The target is DUF7793 domain-containing protein from Bacteroidota; the binder is a nanobody, and residues in both chains are numbered sequentially along the sequences shown.

Target sequence: MKLLNEIKFNYGKVQLYESKLVRIEVFSGTIIGLAESKSMNDAIGTLSEGKECLILIVADEFAQFDRDTSDFSASEEGQRYTIGDALVVKSLSQKILANFYLKFNKPTKPTRIFTNEKEAAEWLLSLETK

Starting binder sequence: QVQLVESGGGLVQAGGSLRLSCAASRRTFNDDAIAWFRQAPGKEREFVAKIIWPYNLTTYGDSVKGRFTISRDNAEYLVYLQMDSLKPEDTAVYYCAAVLDSRARSEAEYYDYWGQGTQVTVSS

A model of the two together, with the target as the first chain:
């Protein structure tokens, strides 16, 4: 899949690919709060020209998302550019915690947690078909 | 209040280079998209390139990728279009355009401010 453009931050990067796929990587040991969440969301909008995207979030080891980030990601503003979200985490324990968070935040767009990036991307691309 | 003035057009031989300049207001430089469009006789206006502040994110039309480069000079409030490996098909009036939206698309109707245009003619 061809990388079209990207925006880099000191805590991660936002990459636009073909097929409306936006890949967000959060670097190891980073705590993502509201400010970082809004900056990444703005980057998605700039890269996508305001269009909706398939969002693939790759959380490296020990990356963390605080409560304000969880609230923002479920909000109307946080989902403005979202067709669907896939969160890739590095461990089963992270997956269990992330699924627990989803149970309480109840995003309105399709959202799933994975431990394998290829599977996550395949699932996201399946949302565009038919 | 927003003013866009193009310069640098002219006649050039195929394979040559030209650099166009767009003088923009200080307001247009912040949180804005600045783009180049072109229009050849009898054709619709075509997207050439855009640059988006604050990321300096650049996007190019397919017909100019790898040959043209958009850049900005923040101190002088100038946006440049460096045109290399010019072809007769690049002959057109080139327009600078701006919009106060960092999510700007590549369609002309999304741009609010326009320069008067500068002629580029590429001879074979």
């Amino acid at each position: 899949m061809k990388l079209l453009n990207e925006i880099k931050f000191n805590y991660g990067k936002v990459q636009l690919y073909e097929s409306k796929l936006v890949r967000i990587e959060v670097f190891s040991g980073t705590i993502i709060g509201l400010a970082e969440s809004k900056s990444m969301n703005d980057a998605i909008g700039t890269l996508s020209e305001g269009k909706e995207c398939l969002i693939l979030i790759v959380a490296d080891e020990f990356a963390q998302f605080d409560r304000d980030t969880s609230d923002f990601s479920a909000s109307e503003e946080g989902q403005r550019y979202t067709i669907g979200d896939a969160l890739v985490v590095k461990s089963l324990s992270q997956k269990i915690l992330a699924n627990f968070y989803l149970k309480f935040n109840k995003p309105t767009k399709p959202t799933r947690i994975f431990t394998n990036e290829k599977e996550a991307a395949e699932w996201l691309l399946s949302l565009e078909t038919k | 209040q927003v003013q866009l003035v193009e310069s640098g057009g002219g006649l050039v031989q195929a394979g040559g280079s030209l650099r166009l300049s767009c003088a923009a207001s200080r307001r247009t430089f912040n949180d804005d998209a600045i783009a180049w469009f072109r229009q050849a006789p009898g054709k619709e206006r075509e997207f050439v390139a855009k640059i988006i502040w604050p990321y300096n994110l650049t996007t190019y039309g397919d017909s100019v990728k790898g040959r043209f480069t958009i850049s900005r000079d923040n101190a002088e409030y100038l946006v440049y279009l460096q045109m290399d490996s010019l072809k007769p098909e690049d002959t057109a009036v080139y327009y600078c355009a701006a919009v106060l939206d960092s999510r700007a698309r590549s369609e002309a109707e999304y741009y609010d401010y326009w320069g008067q245009g500068t002629q580029v003619t590429v001879s074979s």

Both the structures and the outcomes described here were computed by a structure prediction model, not measured in a laboratory.

### Trial 1: E109D

The first substitution, E109D, shortened an acidic side chain in the binder's third binding loop (CDR3). Predicted affinity was about the same as for the starting design, so that design remained the current lead. Glu109 had made no steady contact with the target, and neither did Asp109. The swap also kept the negative charge, so a near-neutral result is unsurprising: little that the target could sense had changed.

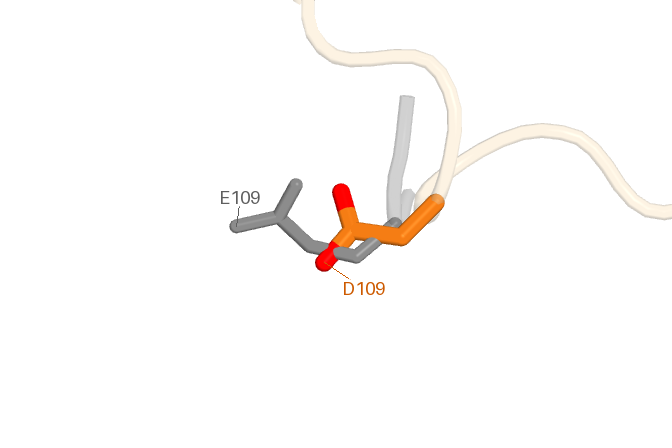
Close-up of E109D, with the old side chain in gray and the new one in orange; target residues would be blue, but none is close enough to be drawn. Dashes in these pictures mark polar contacts in a single prediction; the text counts only contacts that most of the models share.

### Trial 2: Y55H

Y55H replaced a tyrosine in the second binding loop (CDR2) with histidine. It was predicted to weaken binding greatly, and the current lead was unchanged. In the lead, Tyr55 lay against the target's Ile7, Ala43 and Thr46, and also hydrogen-bonded to Asp42. It therefore combined a broad aromatic surface with a polar tip. With His55, the model no longer placed the interface with confidence, so no replacement contacts can be described. A likely reason is that histidine, smaller and without tyrosine's hydroxyl, could not serve both the greasy patch and the nearby acid.

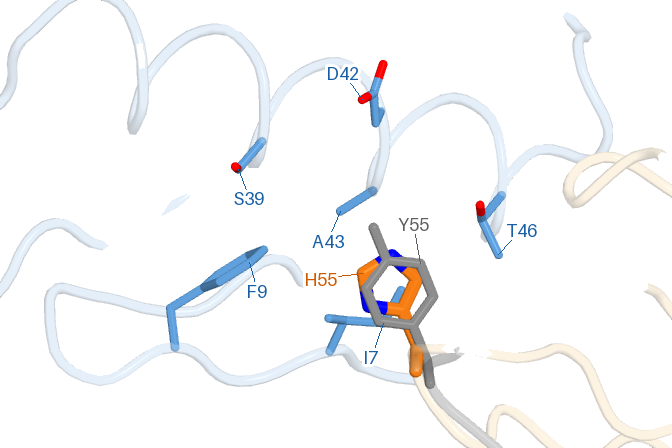
Close-up of Y55H with target residues Ile7, Phe9, Ser39, Asp42, Ala43 and Thr46.

### Trial 3: T58E

T58E put a longer, negatively charged side chain near the end of CDR2. Computed binding stayed about level, and the substitution was not carried forward. Thr58 met the target through its backbone, which hydrogen-bonded to Asn5, and Glu58 kept that same bond. Because the contact belonged to the main chain, the identity of the side chain probably mattered little here.

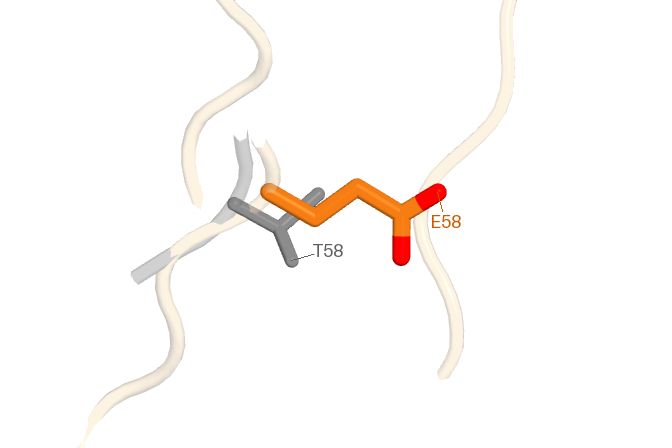
Close-up of T58E; no target residue is close enough to be drawn.

### Trial 4: L57T/A104S

This trial joined two substitutions: L57T in CDR2 and A104S in CDR3. The double variant was expected to be a far weaker binder, and the lead stood. Leu57 had rested against the target's Asn5, Thr46 and Leu47, whereas Ala104 had only a marginal contact with Glu49. Neither new residue was placed reliably. Threonine is smaller and more polar than leucine, so lost greasy contact at position 57 may have contributed. Since the two changes came together, however, their separate effects cannot be told apart.

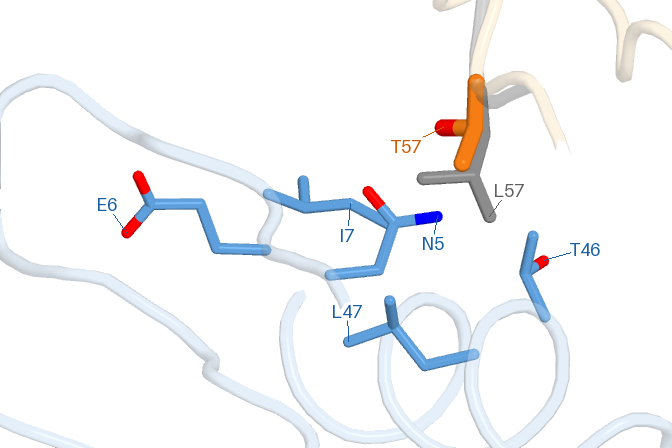
Close-up of L57T, laid onto the earlier design's pose, with target residues Asn5, Glu6, Ile7, Thr46 and Leu47.

### Trial 5: S106F

S106F exchanged a small polar residue in CDR3 for a large aromatic one. Predicted affinity was much lower, leaving the starting design in place as the current lead. Ser106 had made only slight contact with the target's Glu49. Phe106 had no dependable modelled position, so what it might touch is unknown. Its bulky, uncharged ring offers nothing to pair with an acid, which may be why it suited this spot poorly.

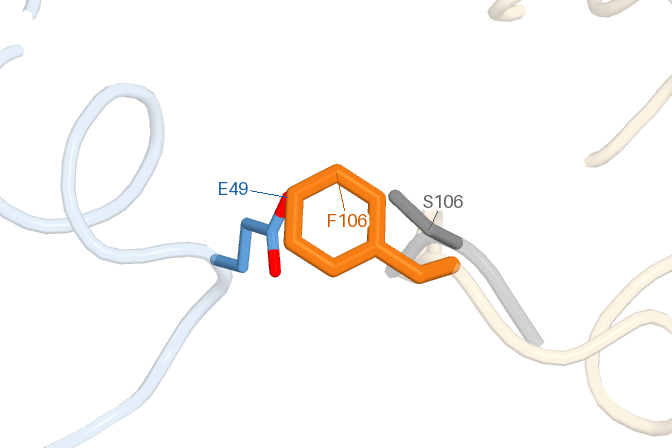
Close-up of S106F, laid onto the earlier design's pose, with target residue Glu49.

### Trial 6: K50R/Y55H

Here Y55H returned alongside K50R, both in CDR2. Computed binding went down sharply, and neither substitution was kept. Lys50 had formed a salt bridge with the target's Glu49, while Tyr55 had its contacts with Ile7, Ala43, Thr46 and Asp42. In the variant, neither position was modelled with confidence. Arginine retains lysine's positive charge, and Y55H alone had already produced a similarly large drop, so loss of the tyrosine could account for much of the result. The effect of K50R itself remains unresolved.

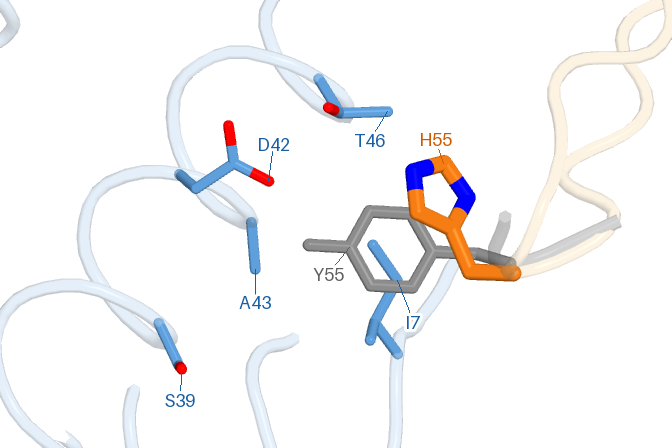
Close-up of Y55H, laid onto the earlier design's pose, with target residues Ile7, Ser39, Asp42, Ala43 and Thr46.

### Trial 7: Y55F

Y55F kept the aromatic ring at position 55 but removed its hydroxyl. Even this small substitution was predicted to weaken binding greatly, and the lead did not change. Phenylalanine could in principle still cover the target's Ile7, Ala43 and Thr46, but it cannot make tyrosine's side-chain hydrogen bond to Asp42. The model gave no trustworthy placement for Phe55. Together with the histidine result, this suggests that the ring alone was not enough and that the hydroxyl was important beside Asp42.

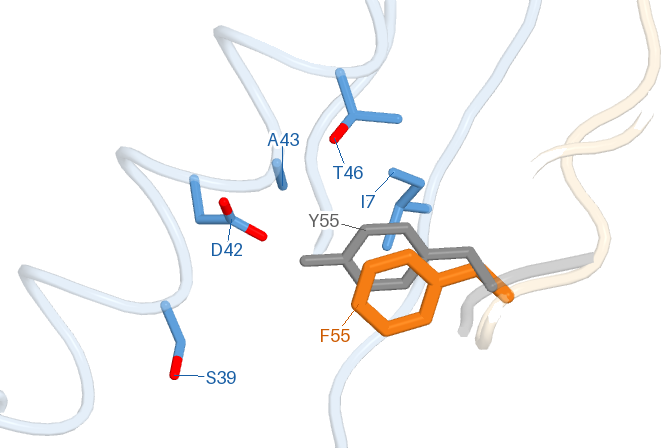
Close-up of Y55F, laid onto the earlier design's pose, with target residues Ile7, Ser39, Asp42, Ala43 and Thr46.

### Trial 8: R105K/S106R

Two neighboring CDR3 residues changed together: R105K and S106R. The pair was predicted to strengthen binding, a plain improvement, and both substitutions were carried forward in a new current lead. Arg105 had used its side chain to hydrogen-bond to the backbone of the target's Glu49, and had also lain against Glu49 and Lys51. Lys105 retained only a faint contact with Glu49. Next door, Arg106 formed a salt bridge with Glu49, where Ser106 had offered little. Leu57 also gained contact with Ile7. The new charge pairing at position 106 may have outweighed what was lost at 105, though the trial does not separate the two substitutions.

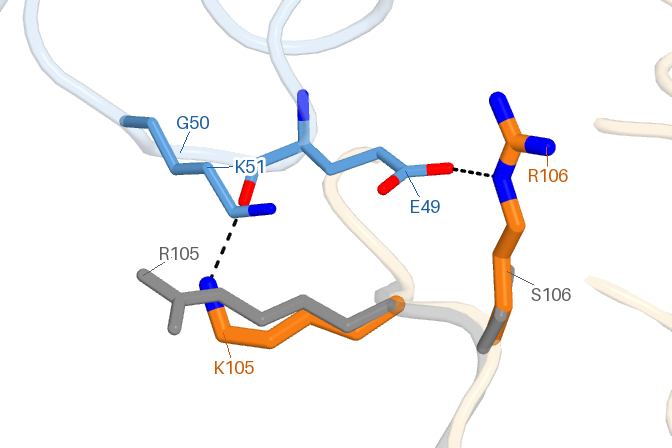
Close-up of R105K/S106R with target residues Glu49, Gly50 and Lys51.

### Trial 9: S102P/R106S

S102P and R106S were made together in CDR3, the second restoring the starting residue at position 106. This variant was expected to be a weaker binder, so the lead from Trial 8 stayed. Pro102 preserved the backbone hydrogen bond that Ser102 had made to the target's Thr46. Ser106, by contrast, had no salt bridge with Glu49, only a slight contact. Arg103 gained a hydrogen bond to Tyr81, yet the overall prediction still fell. Losing the charge pair at 106 is a plausible contributor, but an effect of proline cannot be excluded.

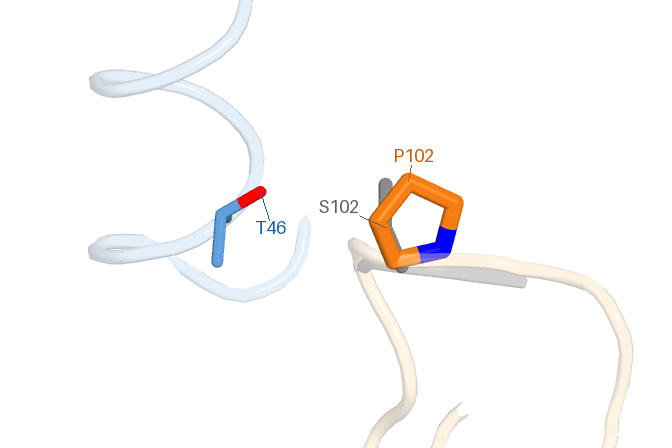
Close-up of S102P with target residue Thr46.

### Trial 10: S102W

S102W placed a very large aromatic side chain where the lead had a small serine. Computed binding went down by a large margin, and Ser102 was retained. In the lead, Ser102 had hydrogen-bonded through its backbone to the target's Thr46. Trp102 could not be positioned with confidence, so the fate of that bond is uncertain. The likeliest explanation is size: tryptophan may have been too bulky for a place where the loop's main chain ran close to the target.

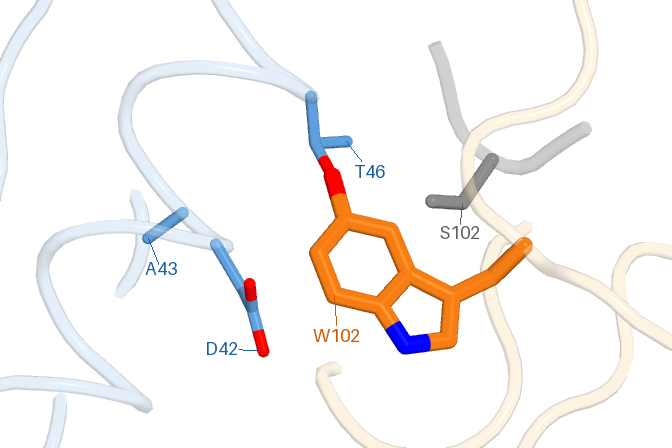
Close-up of S102W with target residues Asp42, Ala43 and Thr46.

### Trial 11: A104Y

A104Y swapped a tiny CDR3 side chain for a large aromatic one. Predicted affinity was far lower, and the lead continued with Ala104. That alanine had just grazed the target's Glu49. No dependable arrangement emerged for Tyr104. As with the tryptophan at 102, the added bulk may have been difficult to accommodate, although without a reliable model this remains a tentative reading.

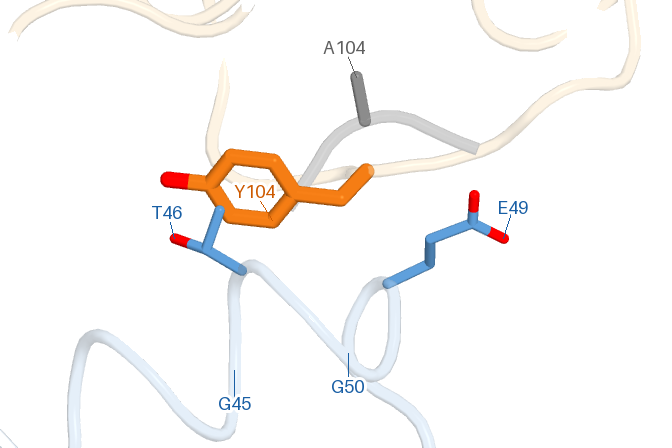
Close-up of A104Y, laid onto the earlier design's pose, with target residues Gly45, Thr46, Glu49 and Gly50.

### Trial 12: R103H/R106H

Both CDR3 arginines became histidines in R103H/R106H. The double variant was predicted to bind much more weakly, and neither change was adopted. Arg103 had spread across the target's Gly45, Glu49, Gly50 and Tyr81, despite sitting near the like-charged Arg80. Arg106 had held its salt bridge with Glu49. Neither histidine was placed confidently. Histidine is shorter than arginine and usually carries less positive charge, so it was probably a poor substitute beside Glu49, but the result cannot be divided between the two positions.

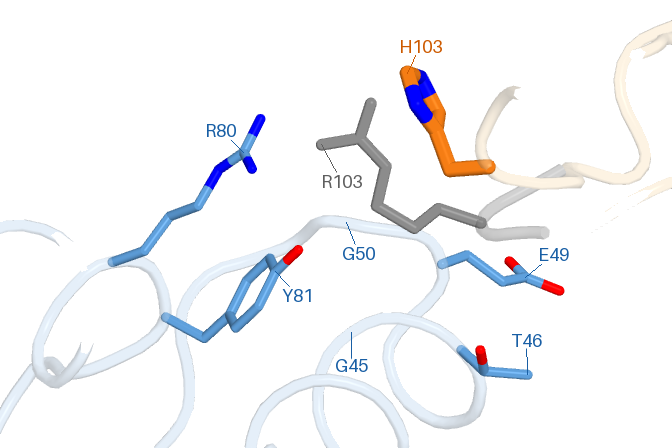
Close-up of R103H, laid onto the earlier design's pose, with target residues Gly45, Thr46, Glu49, Gly50, Arg80 and Tyr81.

### Trial 13: P54K

P54K introduced a long, positively charged side chain into CDR2. It was expected to be a far stronger binder and became the new current lead, keeping Lys105 and Arg106. Pro54 had made no steady contact with the target; Lys54 formed a salt bridge with Asp42. Around it, Tyr55 hydrogen-bonded to Asp42, as it had in the starting design, and Arg106 added packing against Glu49. There were losses too: Leu57 no longer touched Thr46, and the backbone bond from Ser102 to Thr46 disappeared. The new pairing of opposite charges at Asp42 is the most evident reason for the gain.

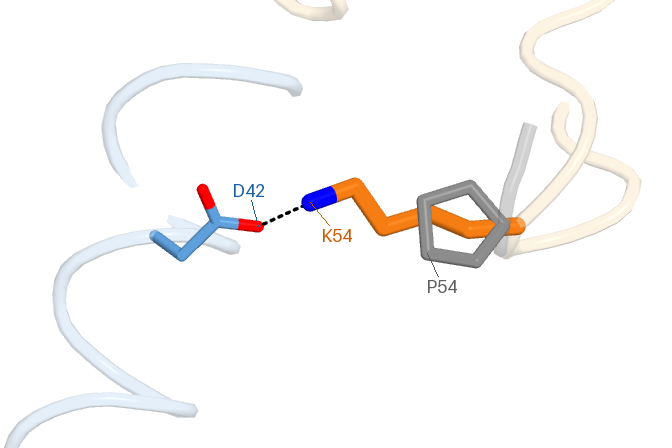
Close-up of P54K with target residue Asp42.

### Trial 14: R103G

R103G removed an entire long side chain from CDR3. Computed binding was lower, and Arg103 stayed in the lead. Arg103 had packed against Gly45, Glu49, Gly50 and Tyr81, while Gly103 made only light contact around Gly45, Thr46, Glu49 and Gly50. Lys50 gained packing on Glu49, and the backbone of Ser102 again hydrogen-bonded to Thr46, but these gains did not offset the decline. The arginine's extended surface seems to have been worth more than relief from the nearby positive charge of Arg80.

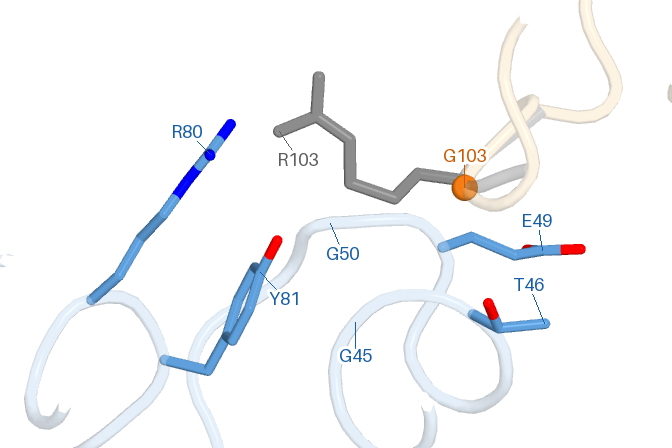
Close-up of R103G with target residues Gly45, Thr46, Glu49, Gly50, Arg80 and Tyr81.

### Trial 15: S102G/R103L

S102G and R103L altered adjacent CDR3 residues. Together they were predicted to weaken binding, and the lead from Trial 13 was retained. Ser102 had hydrogen-bonded to Thr46, but Gly102 made no steady contact. Leu103 stayed near Gly45, Thr46, Glu49, Gly50 and Tyr81, though only lightly. Leucine is greasy but shorter than arginine and uncharged, so it may have replaced Arg103 poorly; the missing serine contact may also have counted.

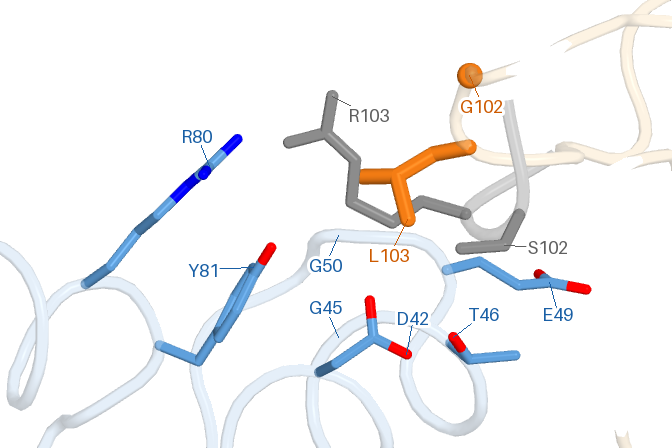
Close-up of R103L/S102G with target residues Asp42, Gly45, Thr46, Glu49, Gly50, Arg80 and Tyr81.

### The best design and its lessons

The best design overall was the lead from Trial 13, which carried P54K, R105K and S106R and was predicted to bind far more strongly than the start.

Final binder sequence: QVQLVESGGGLVQAGGSLRLSCAASRRTFNDDAIAWFRQAPGKEREFVAKIIWKYNLTTYGDSVKGRFTISRDNAEYLVYLQMDSLKPEDTAVYYCAAVLDSRAKREAEYYDYWGQGTQVTVSS

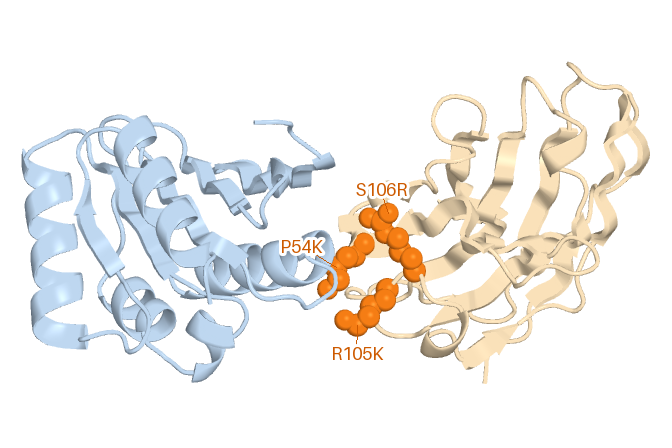
The whole final complex, with the target in pale blue, the binder in pale orange, and the side chains that differ from the start as orange spheres.

The predictions favor a binder that joins a snug CDR2 surface to well-placed positive charge. Position 55 calls for tyrosine: its ring covers Ile7, Phe9, Ala43 and Thr46 while it hydrogen-bonds to Asp42, and neither histidine nor phenylalanine was an adequate substitute. Beside it, lysine at 54 suits Asp42. Leucine at 57 provides greasy contact with Ile7 and Leu47, although its replacement was tested only alongside another change. At 58 the backbone bond to Asn5 matters more than the side chain, as threonine and glutamate fared alike.

Around Glu49, the favored design has lysine at 50 and arginine at 106, both forming salt bridges. The case for Arg106 is supported by several trials but never isolated from accompanying changes, and arginine at 50 remains unresolved. Position 103 favors a long arginine that can spread over Gly45, Glu49, Gly50 and Tyr81, even near Arg80; glycine alone was weaker, and histidine and leucine did poorly in combinations.

The predictions advise against large aromatic residues at 102, 104 and 106. Small serine at 102 and alanine at 104 were retained, though the milder changes there were tested only in pairs. Position 109, which does not touch the target, offers little leverage, at least for an exchange of one acid for another.